Client: The target is a UPF0033 domain-containing protein from Bacillota: MSKAYKLDVRGLSCPEPVIRVKKALETNKGGLTVLADSFVAAENIRRLVGTLGYQCKTDTNADDEFVLTITKEV

The starting nanobody is: EVQLVESGGGLVQPGGSLTLSCAASGFTFSEYLFAWYRQAPGKKRELVAYISISGFPFYMKSVKGRFTISRDNAKNSVYLQMNSLRAEDTAVYYCAAAPPSSSAEYWGQGTLVTVSS

Predicted structure:
Amino acid sequence: MSKAYKLDVRGLSCPEPVIRVKKALETNKGGLTVLADSFVAAENIRRLVGTLGYQCKTDTNADDEFVLTITKEV
Amino acid sequence: EVQLVESGGGLVQPGGSLTLSCAASGFTFSEYLFAWYRQAPGKKRELVAYISISGFPFYMKSVKGRFTISRDNAKNSVYLQMNSLRAEDTAVYYCAAAPPSSSAEYWGQGTLVTVSS
């Protein structure tokens, strides 16, 4: 049981969050946990990973930031 | 010119309900993400809810179960149905719009919601 790779894209402007997620999935094909601080970034990431065949669960943490759990088995 | 115009704010008692509207113009409405934010006096502006292009809603924990975001592409409008209002919901509410895959965000001028006895 390996830990999911964690990626922090807070403070980045479009399209950088999506680029970072796509690159990280190339080396972490089983999935990622992504921290984002805008709804635009969160939705763009959800759409990207869906086109790549991943599931994405969107939650928030105590600071109302987006925590995206991306998993392959769908 | 891109415009977002909020309406529906007002004074309401705790436990009451309000419906906020955001009328949008100057862009292709159906291609945009929309969100509601709010800012209480002395606090940072905070996200309340957003709605995807396909109509999938997301809610912050503080409002989930009480607020409903929706969009009507035929009327170029976004709505926030607010139920079971509490004093801590008192804020200026802002409509925001963004196209997918863009850093551009557009904001309305806000509508004041006051929840008080």
């Amino acid at each position: 049981m390996s830990k999911a790779y964690k990626l922090d894209v807070r403070g980045l402007s479009c399209p950088e969050p999506v680029i970072r997620v796509k690159k990280a999935l190339e080396t972490n094909k089983g999935g990622l946990t992504v921290l984002a601080d805008s709804f635009v970034a969160a939705e763009n990431i959800r759409r990207l990973v869906g086109t790549l065949g991943y599931q994405c669960k969107t939650d928030t943490n105590a600071d109302d930031e987006f925590v995206l759990t991306i998993t392959k088995e769908v | 010119e891109v415009q977002l115009v909020e309406s529906g704010g007002g004074l309401v008692q705790p436990g009451g309900s309000l419906t906020l509207s955001c009328a949008a113009s100057g862009f292709t409405f159906s291609e945009y993400l929309f969100a509601w934010y709010r800012q209480a006096p002395g606090k940072k502006r905070e996200l309340v809810a957003y709605i995807s292009i396909s109509g999938f809603p997301f809610y912050m924990k503080s409002v989930k179960g009480r607020f409903t975001i929706s969009r009507d592409n035929a009327k170029n409008s976004v709505y926030l149905q607010m139920n079971s209002l509490r004093a801590e919901d008192t804020a200026v509410y802002y409509c925001a719009a963004a196209p997918p895959s863009s850093s551009a965000e557009y904001w309305g001028q806000g509508t004041l919601v006051t929840v008080s006895s």

How does it sit?

Consultant: All structures and binding effects here are inferred by computation, not observed. Numbering is sequential along each chain, not by an antibody scheme. Binder L33, A35, Y37 and Y50 gather around F39 on a target helix, while the backbone of binder S101 hydrogen-bonds to target N44. On the target's strands, binder L47 meets F66, F58 meets T58 and T60, and M60 meets T60 and D64.

Client: What does S52G, in the binder's CDR2, do to the strength of the complex?

Consultant: It is predicted to strengthen it, so this becomes the parent sequence, the one we build on. Serine grazes target E43 and R46, and glycine only E43, so the contacts don't explain the gain.

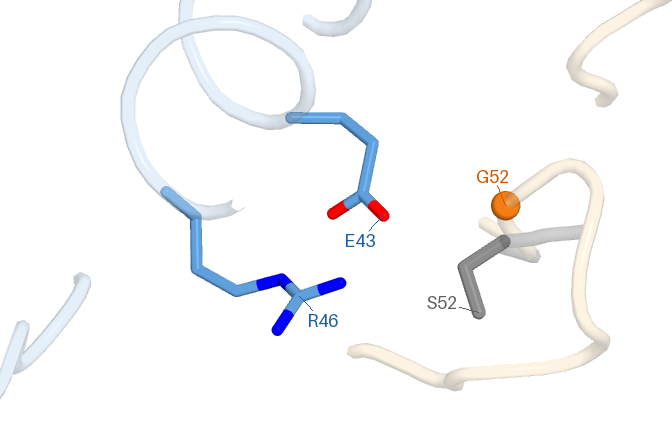
S52G is shown with the old side chain gray, the new orange, and target E43 and R46 blue. Only one of the repeated predictions is pictured each time, with dashes for its possible hydrogen bonds; the description keeps to bonds found in a majority of the models.

Client: Consider L33T, in CDR1. Does it raise, lower or preserve binding?

Consultant: It preserves predicted binding, and the parent sequence stays. Both side chains rest against target F39 and E43. Added contacts, from binder I53 to target R47 and binder A96 and A98 to F39, bring no net benefit.

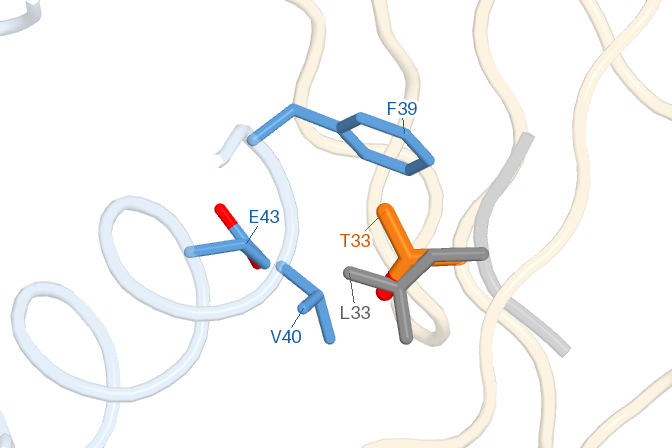
L33T is shown with target F39, V40 and E43.

Client: Is S54D, in CDR2, harmful or helpful to the complex?

Consultant: Helpful, the predictions say, and it is kept. Serine has no stable partner, whereas aspartate forms a salt bridge with target R46, which apparently outweighs repulsion from nearby target E43.

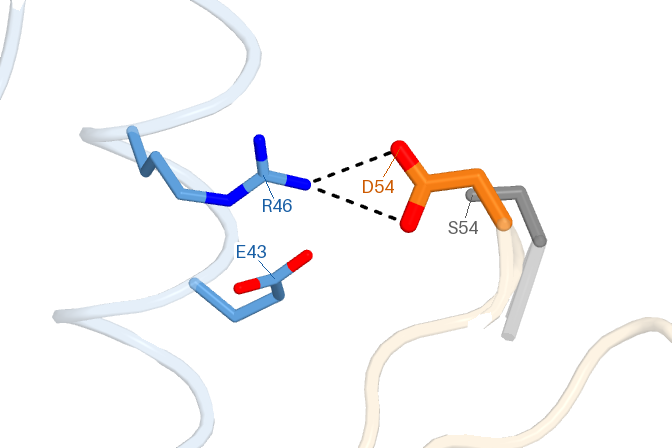
S54D is shown with target E43 and R46.

Client: Is G52S/F58H a poorer binder than the parent sequence?

Consultant: Yes, it is predicted to be far poorer. Binder F58 in CDR2 lies against target T58, T60 and F66, which may suit the smaller, more polar histidine badly. But the variant cannot be placed reliably, and this round doesn't separate the substitutions.

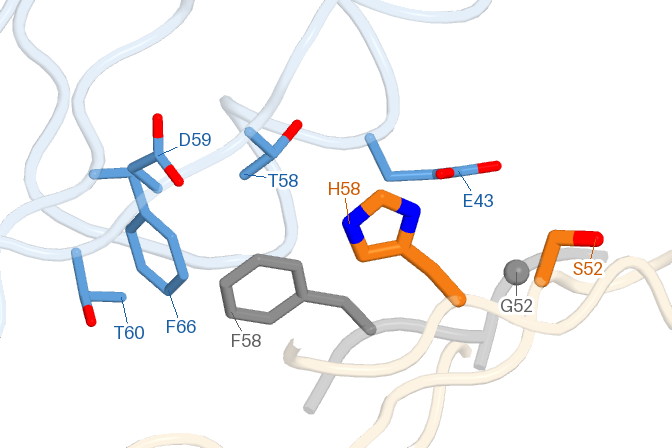
G52S/F58H is shown with target E43, T58, D59, T60 and F66.

Client: Is binding enhanced by L33N/S102I?

Consultant: No, predicted binding is diminished. Asparagine keeps target F39 but loses leucine's contacts with V40 and E43, while position 102 in CDR3 only skims target C14 and V40 either way. Reduced coverage of the helix is a plausible cause, though not an isolated one.

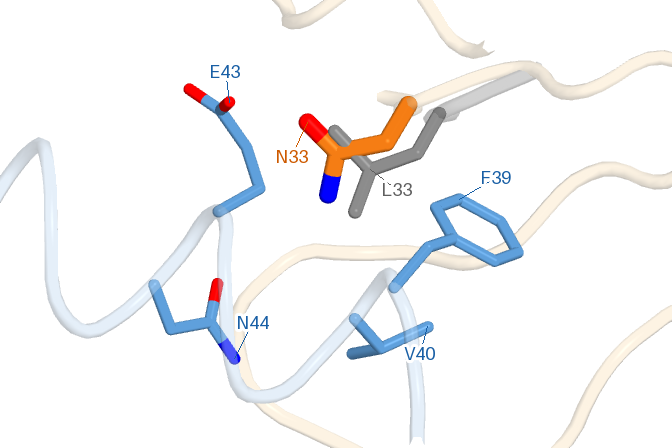
L33N is shown with target F39, V40, E43 and N44.

Client: What does P100L/S102V, in CDR3, do to the complex?

Consultant: It weakens the modelled complex. The backbone hydrogen bond from binder P100 to target N44 disappears, leucine only brushes target C14, N44 and R47, and valine finds no lasting partner. Proline's rigidity may help shape the loop, though either substitution could be responsible.

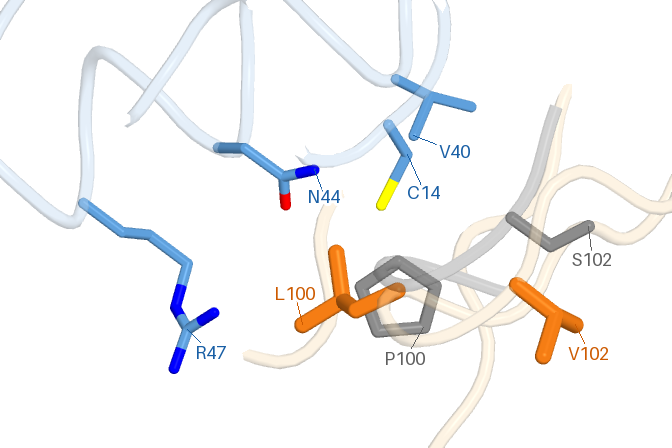
P100L/S102V is shown with target C14, V40, N44 and R47.

Client: Consider Y50L/P100F. Does it raise, lower or preserve binding?

Consultant: It sharply lowers predicted binding. In the parent sequence, Y50 in CDR2 sits against target F39 and F66, and P100 bonds to target N44. Disturbing either could matter, but the variant has no dependable structure to tell us.

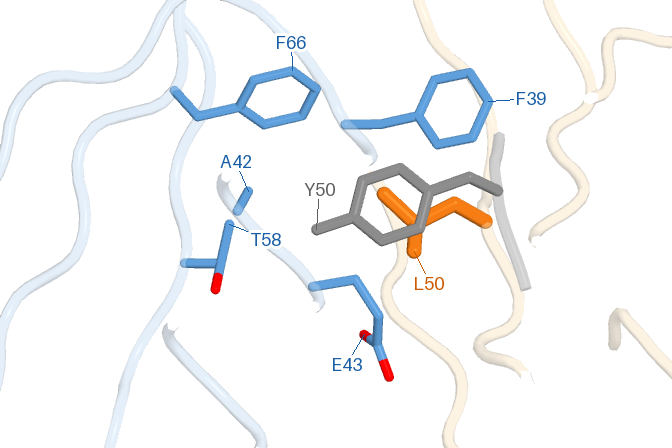
Y50L is shown with target F39, A42, E43, T58 and F66.

Client: Is D54Y harmful or helpful?

Consultant: Neither; it is computed as roughly neutral, so D54 stays. Tyrosine gives up the salt bridge to target R46, but leans on target R47 and removes the like charge near E43. These effects may cancel.

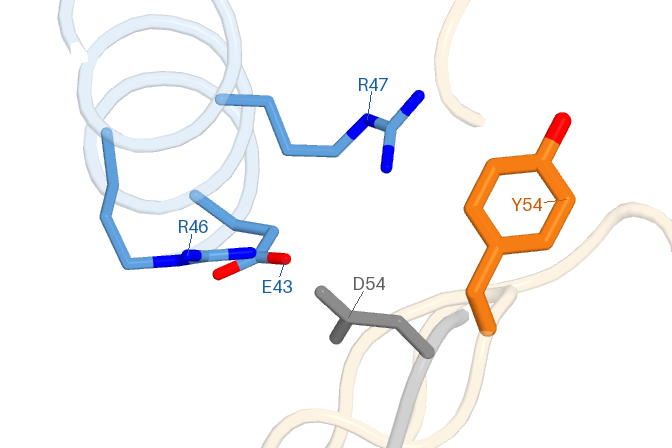
D54Y is shown with target E43, R46 and R47.

Client: Is I53D/D54W a poorer binder than the parent sequence?

Consultant: Yes, it is expected to be poorer. Binder D53 forms a salt bridge with target R47, which isoleucine only grazes, but W54 loses the bridge to target R46 and hardly reaches R47. One bridge doesn't seem to replace the other, or the bulky tryptophan carries its own cost.

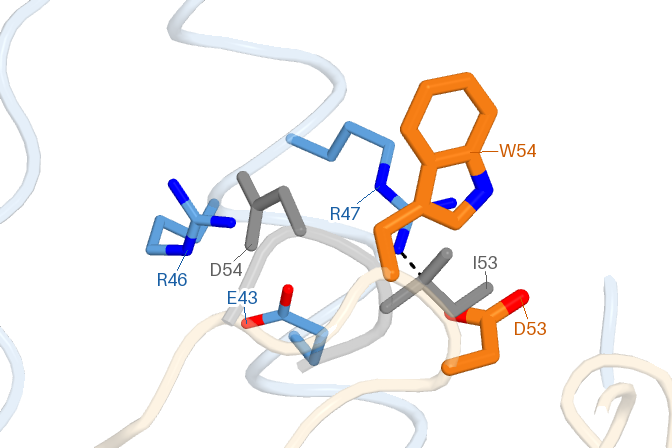
I53D/D54W is shown with target E43, R46 and R47.

Client: Is binding enhanced by S103D, in CDR3?

Consultant: Yes, predicted binding is enhanced, and D103 joins the parent sequence. Serine scarcely reaches the target loop at S13 and C14. Aspartate settles against both, hydrogen-bonding to S13 and the C14 backbone. Its carboxylate, a good acceptor with a longer reach, probably anchors CDR3.

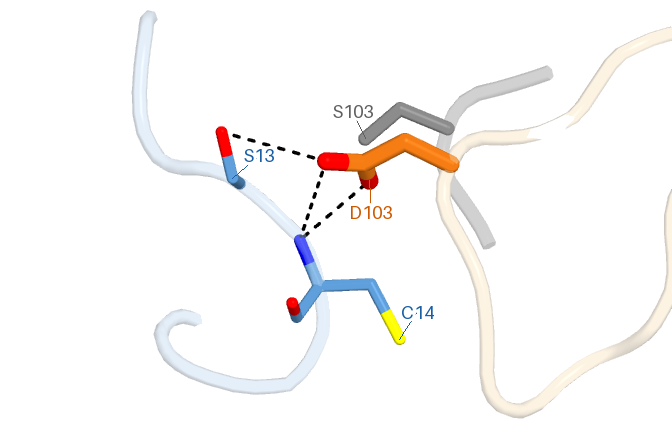
S103D is shown with target S13 and C14.

Client: What does E105L, also in CDR3, do to the complex?

Consultant: It strengthens the modelled complex and is carried forward. Leucine packs against target F39, which glutamate merely brushes, and a nonpolar side chain likely suits that ring better. Binder I53 also gains contact with target R47, and binder F58 with target D59.

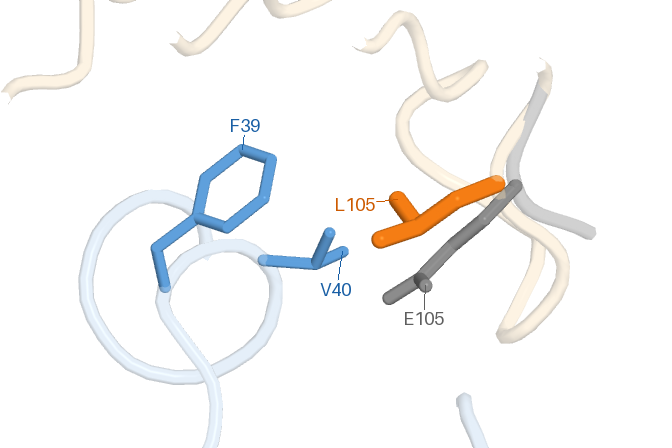
E105L is shown with target F39 and V40.

Client: Consider L33Y/P99L. Does it raise, lower or preserve binding?

Consultant: It raises predicted binding, and both are kept. Where L33 meets target V40 and E43, tyrosine also covers F39, N44 and R47, hydrogen-bonding to the last two, although binder I53 loses R47. In CDR3, L99 just reaches target V40, where proline has no stable contact. Tyrosine's ring and hydroxyl offer a plausible explanation, but its share isn't isolated.

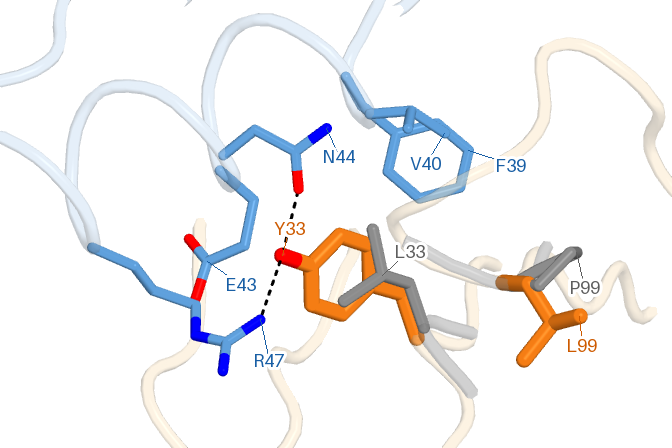
L33Y/P99L is shown with target F39, V40, E43, N44 and R47.

Client: Is S102R harmful or helpful?

Consultant: Neither, by prediction, so S102 stays. Arginine, like serine, only skims target C14 and V40, and its charge finds no partner.

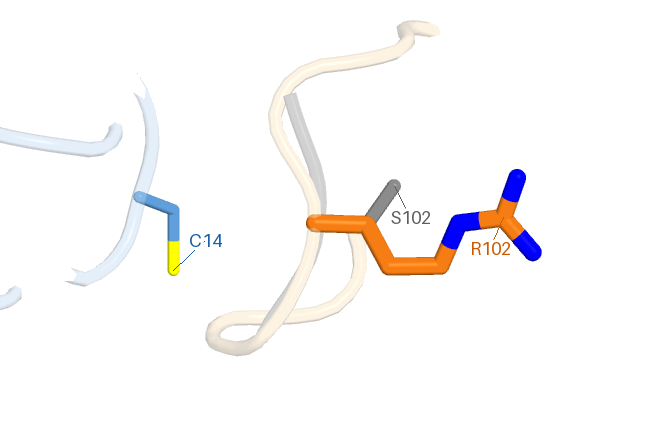
S102R is shown with target C14.

Client: Is G52R a poorer binder than the parent sequence?

Consultant: Yes, far poorer in the predictions. Unlike glycine, arginine forms a salt bridge with target E43, but it also presses against positively charged target R46, and binder Y33 loses its packing against target N44 and R47. Crowding and repulsion probably outweigh the bridge.

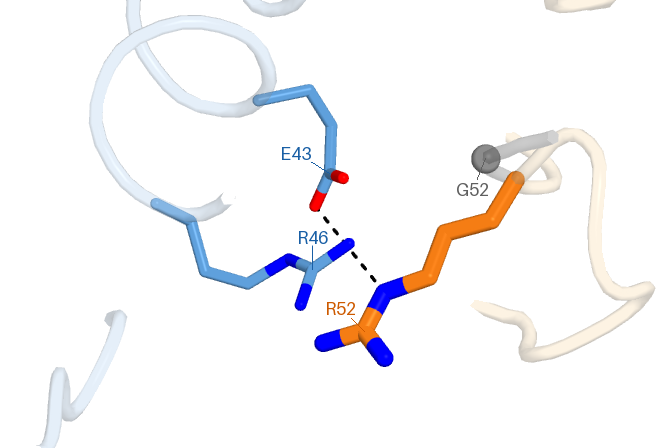
G52R is shown with target E43 and R46.

Client: Is binding enhanced by F58Y/S102G?

Consultant: No, computed binding is greatly diminished. Binder F58 spans target T58, D59, T60 and F66, while tyrosine keeps only T58. Binder K61 loses its salt bridge to D59 and its hydrogen bond to the T60 backbone, and binder Y33 loses target F39. The added hydroxyl may not fit, although glycine, which sheds only a faint contact with target V40, could also loosen CDR3.

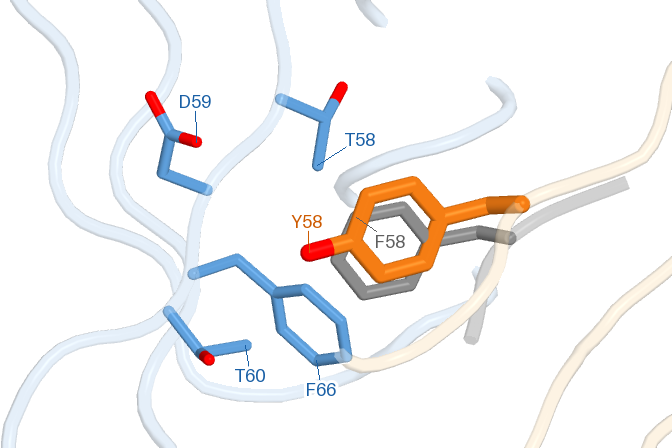
F58Y is shown with target T58, D59, T60 and F66.

Client: What does P100Q/D103R do to the complex?

Consultant: It is predicted to weaken it greatly. Glutamine keeps the backbone bond to target N44 and adds a hydrogen bond to R47. Arginine trades aspartate's hold on target S13 and C14 for a bond to the target's L12 backbone and a salt bridge with its D37. Meanwhile binder Y33, Y37 and Y50 lose packing against target R47, F39 and E43 respectively, so the new bonds seem to come at the core's expense.

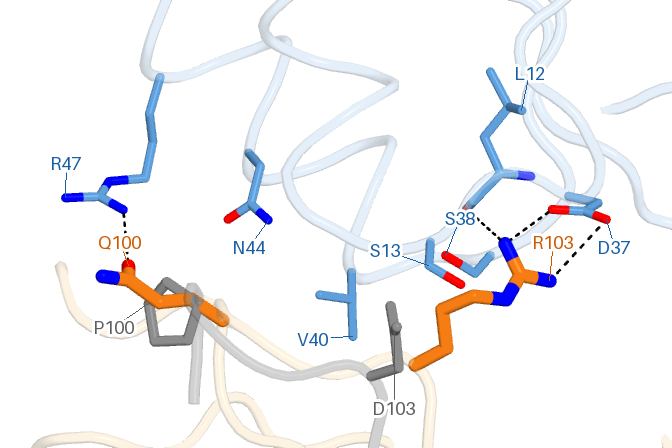
P100Q/D103R is shown with target L12, S13, D37, N44 and R47.

Client: Consider L105D. Does it raise, lower or preserve binding?

Consultant: It lowers expected binding. Both position 105 and binder Y37 lose contact with target F39. As with glutamate earlier, an acid appears less suited to this spot than leucine.

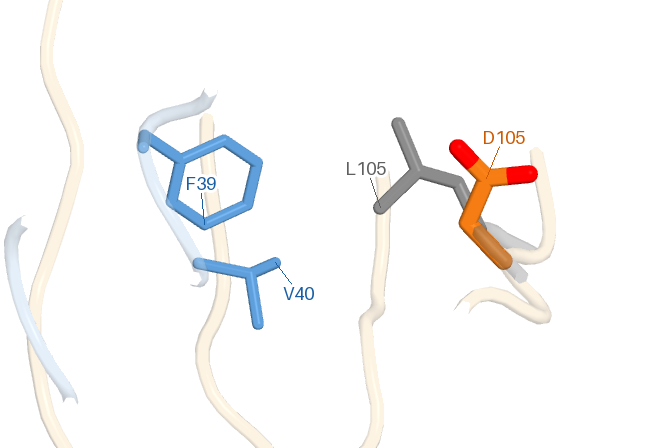
L105D is shown with target F39 and V40.

Client: Is G52S alone harmful or helpful?

Consultant: Neither; it is predicted to be roughly neutral, so G52 stays. Serine packs against and hydrogen-bonds to target E43, which glycine only grazes, and binder Y50 bonds to it too, without net gain. Glycine's early advantage thus seems to depend on context. This also points toward F58H in the G52S/F58H round, though the parent sequence differs.

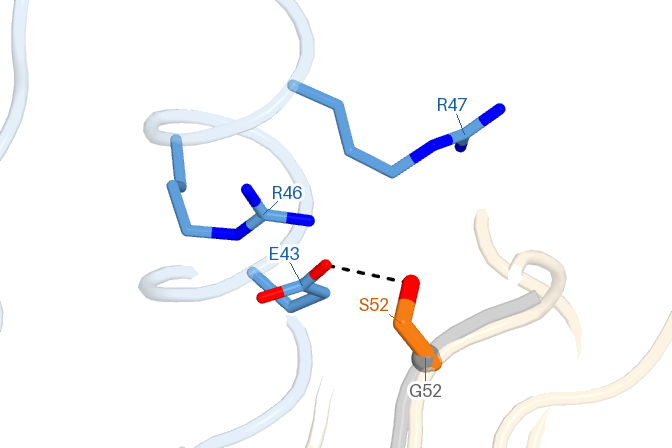
G52S is shown with target E43, R46 and R47.

Client: Which design comes out best overall?

Consultant: The one carrying L33Y/S52G/S54D/P99L/S103D/E105L, predicted to bind far better than the start, with a confidently modelled interface: EVQLVESGGGLVQPGGSLTLSCAASGFTFSEYYFAWYRQAPGKKRELVAYIGIDGFPFYMKSVKGRFTISRDNAKNSVYLQMNSLRAEDTAVYYCAAALPSSDALYWGQGTLVTVSS

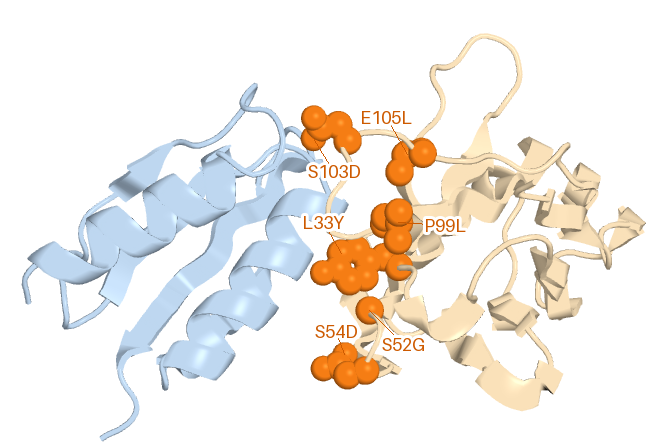
The whole final complex is shown with the target pale blue, the binder pale orange, and side chains that differ from the start as orange spheres.

Client: What does this target want from a binder?

Consultant: The predictions favor aromatic and nonpolar side chains around target F39, supplied by binder Y33, A35, Y37, Y50 and L105. Y33, introduced together with L99, also hydrogen-bonds to target N44 and R47. Against the target's strands, they favor phenylalanine at binder position 58, alongside L47, M60 and the salt bridge from K61.

The favored polar anchors are binder D103 on target S13 and C14, the P100 backbone on target N44, and D54 on target R46, though tyrosine does about as well at 54. Position 52 is best kept small, while 102 tolerates arginine.

The predictions argue against arginine at 52 and acids at 105 and, less certainly because those substitutions come in pairs, against replacing binder Y50, F58, P100 or D103. They also discourage adding a salt bridge at the cost of existing packing.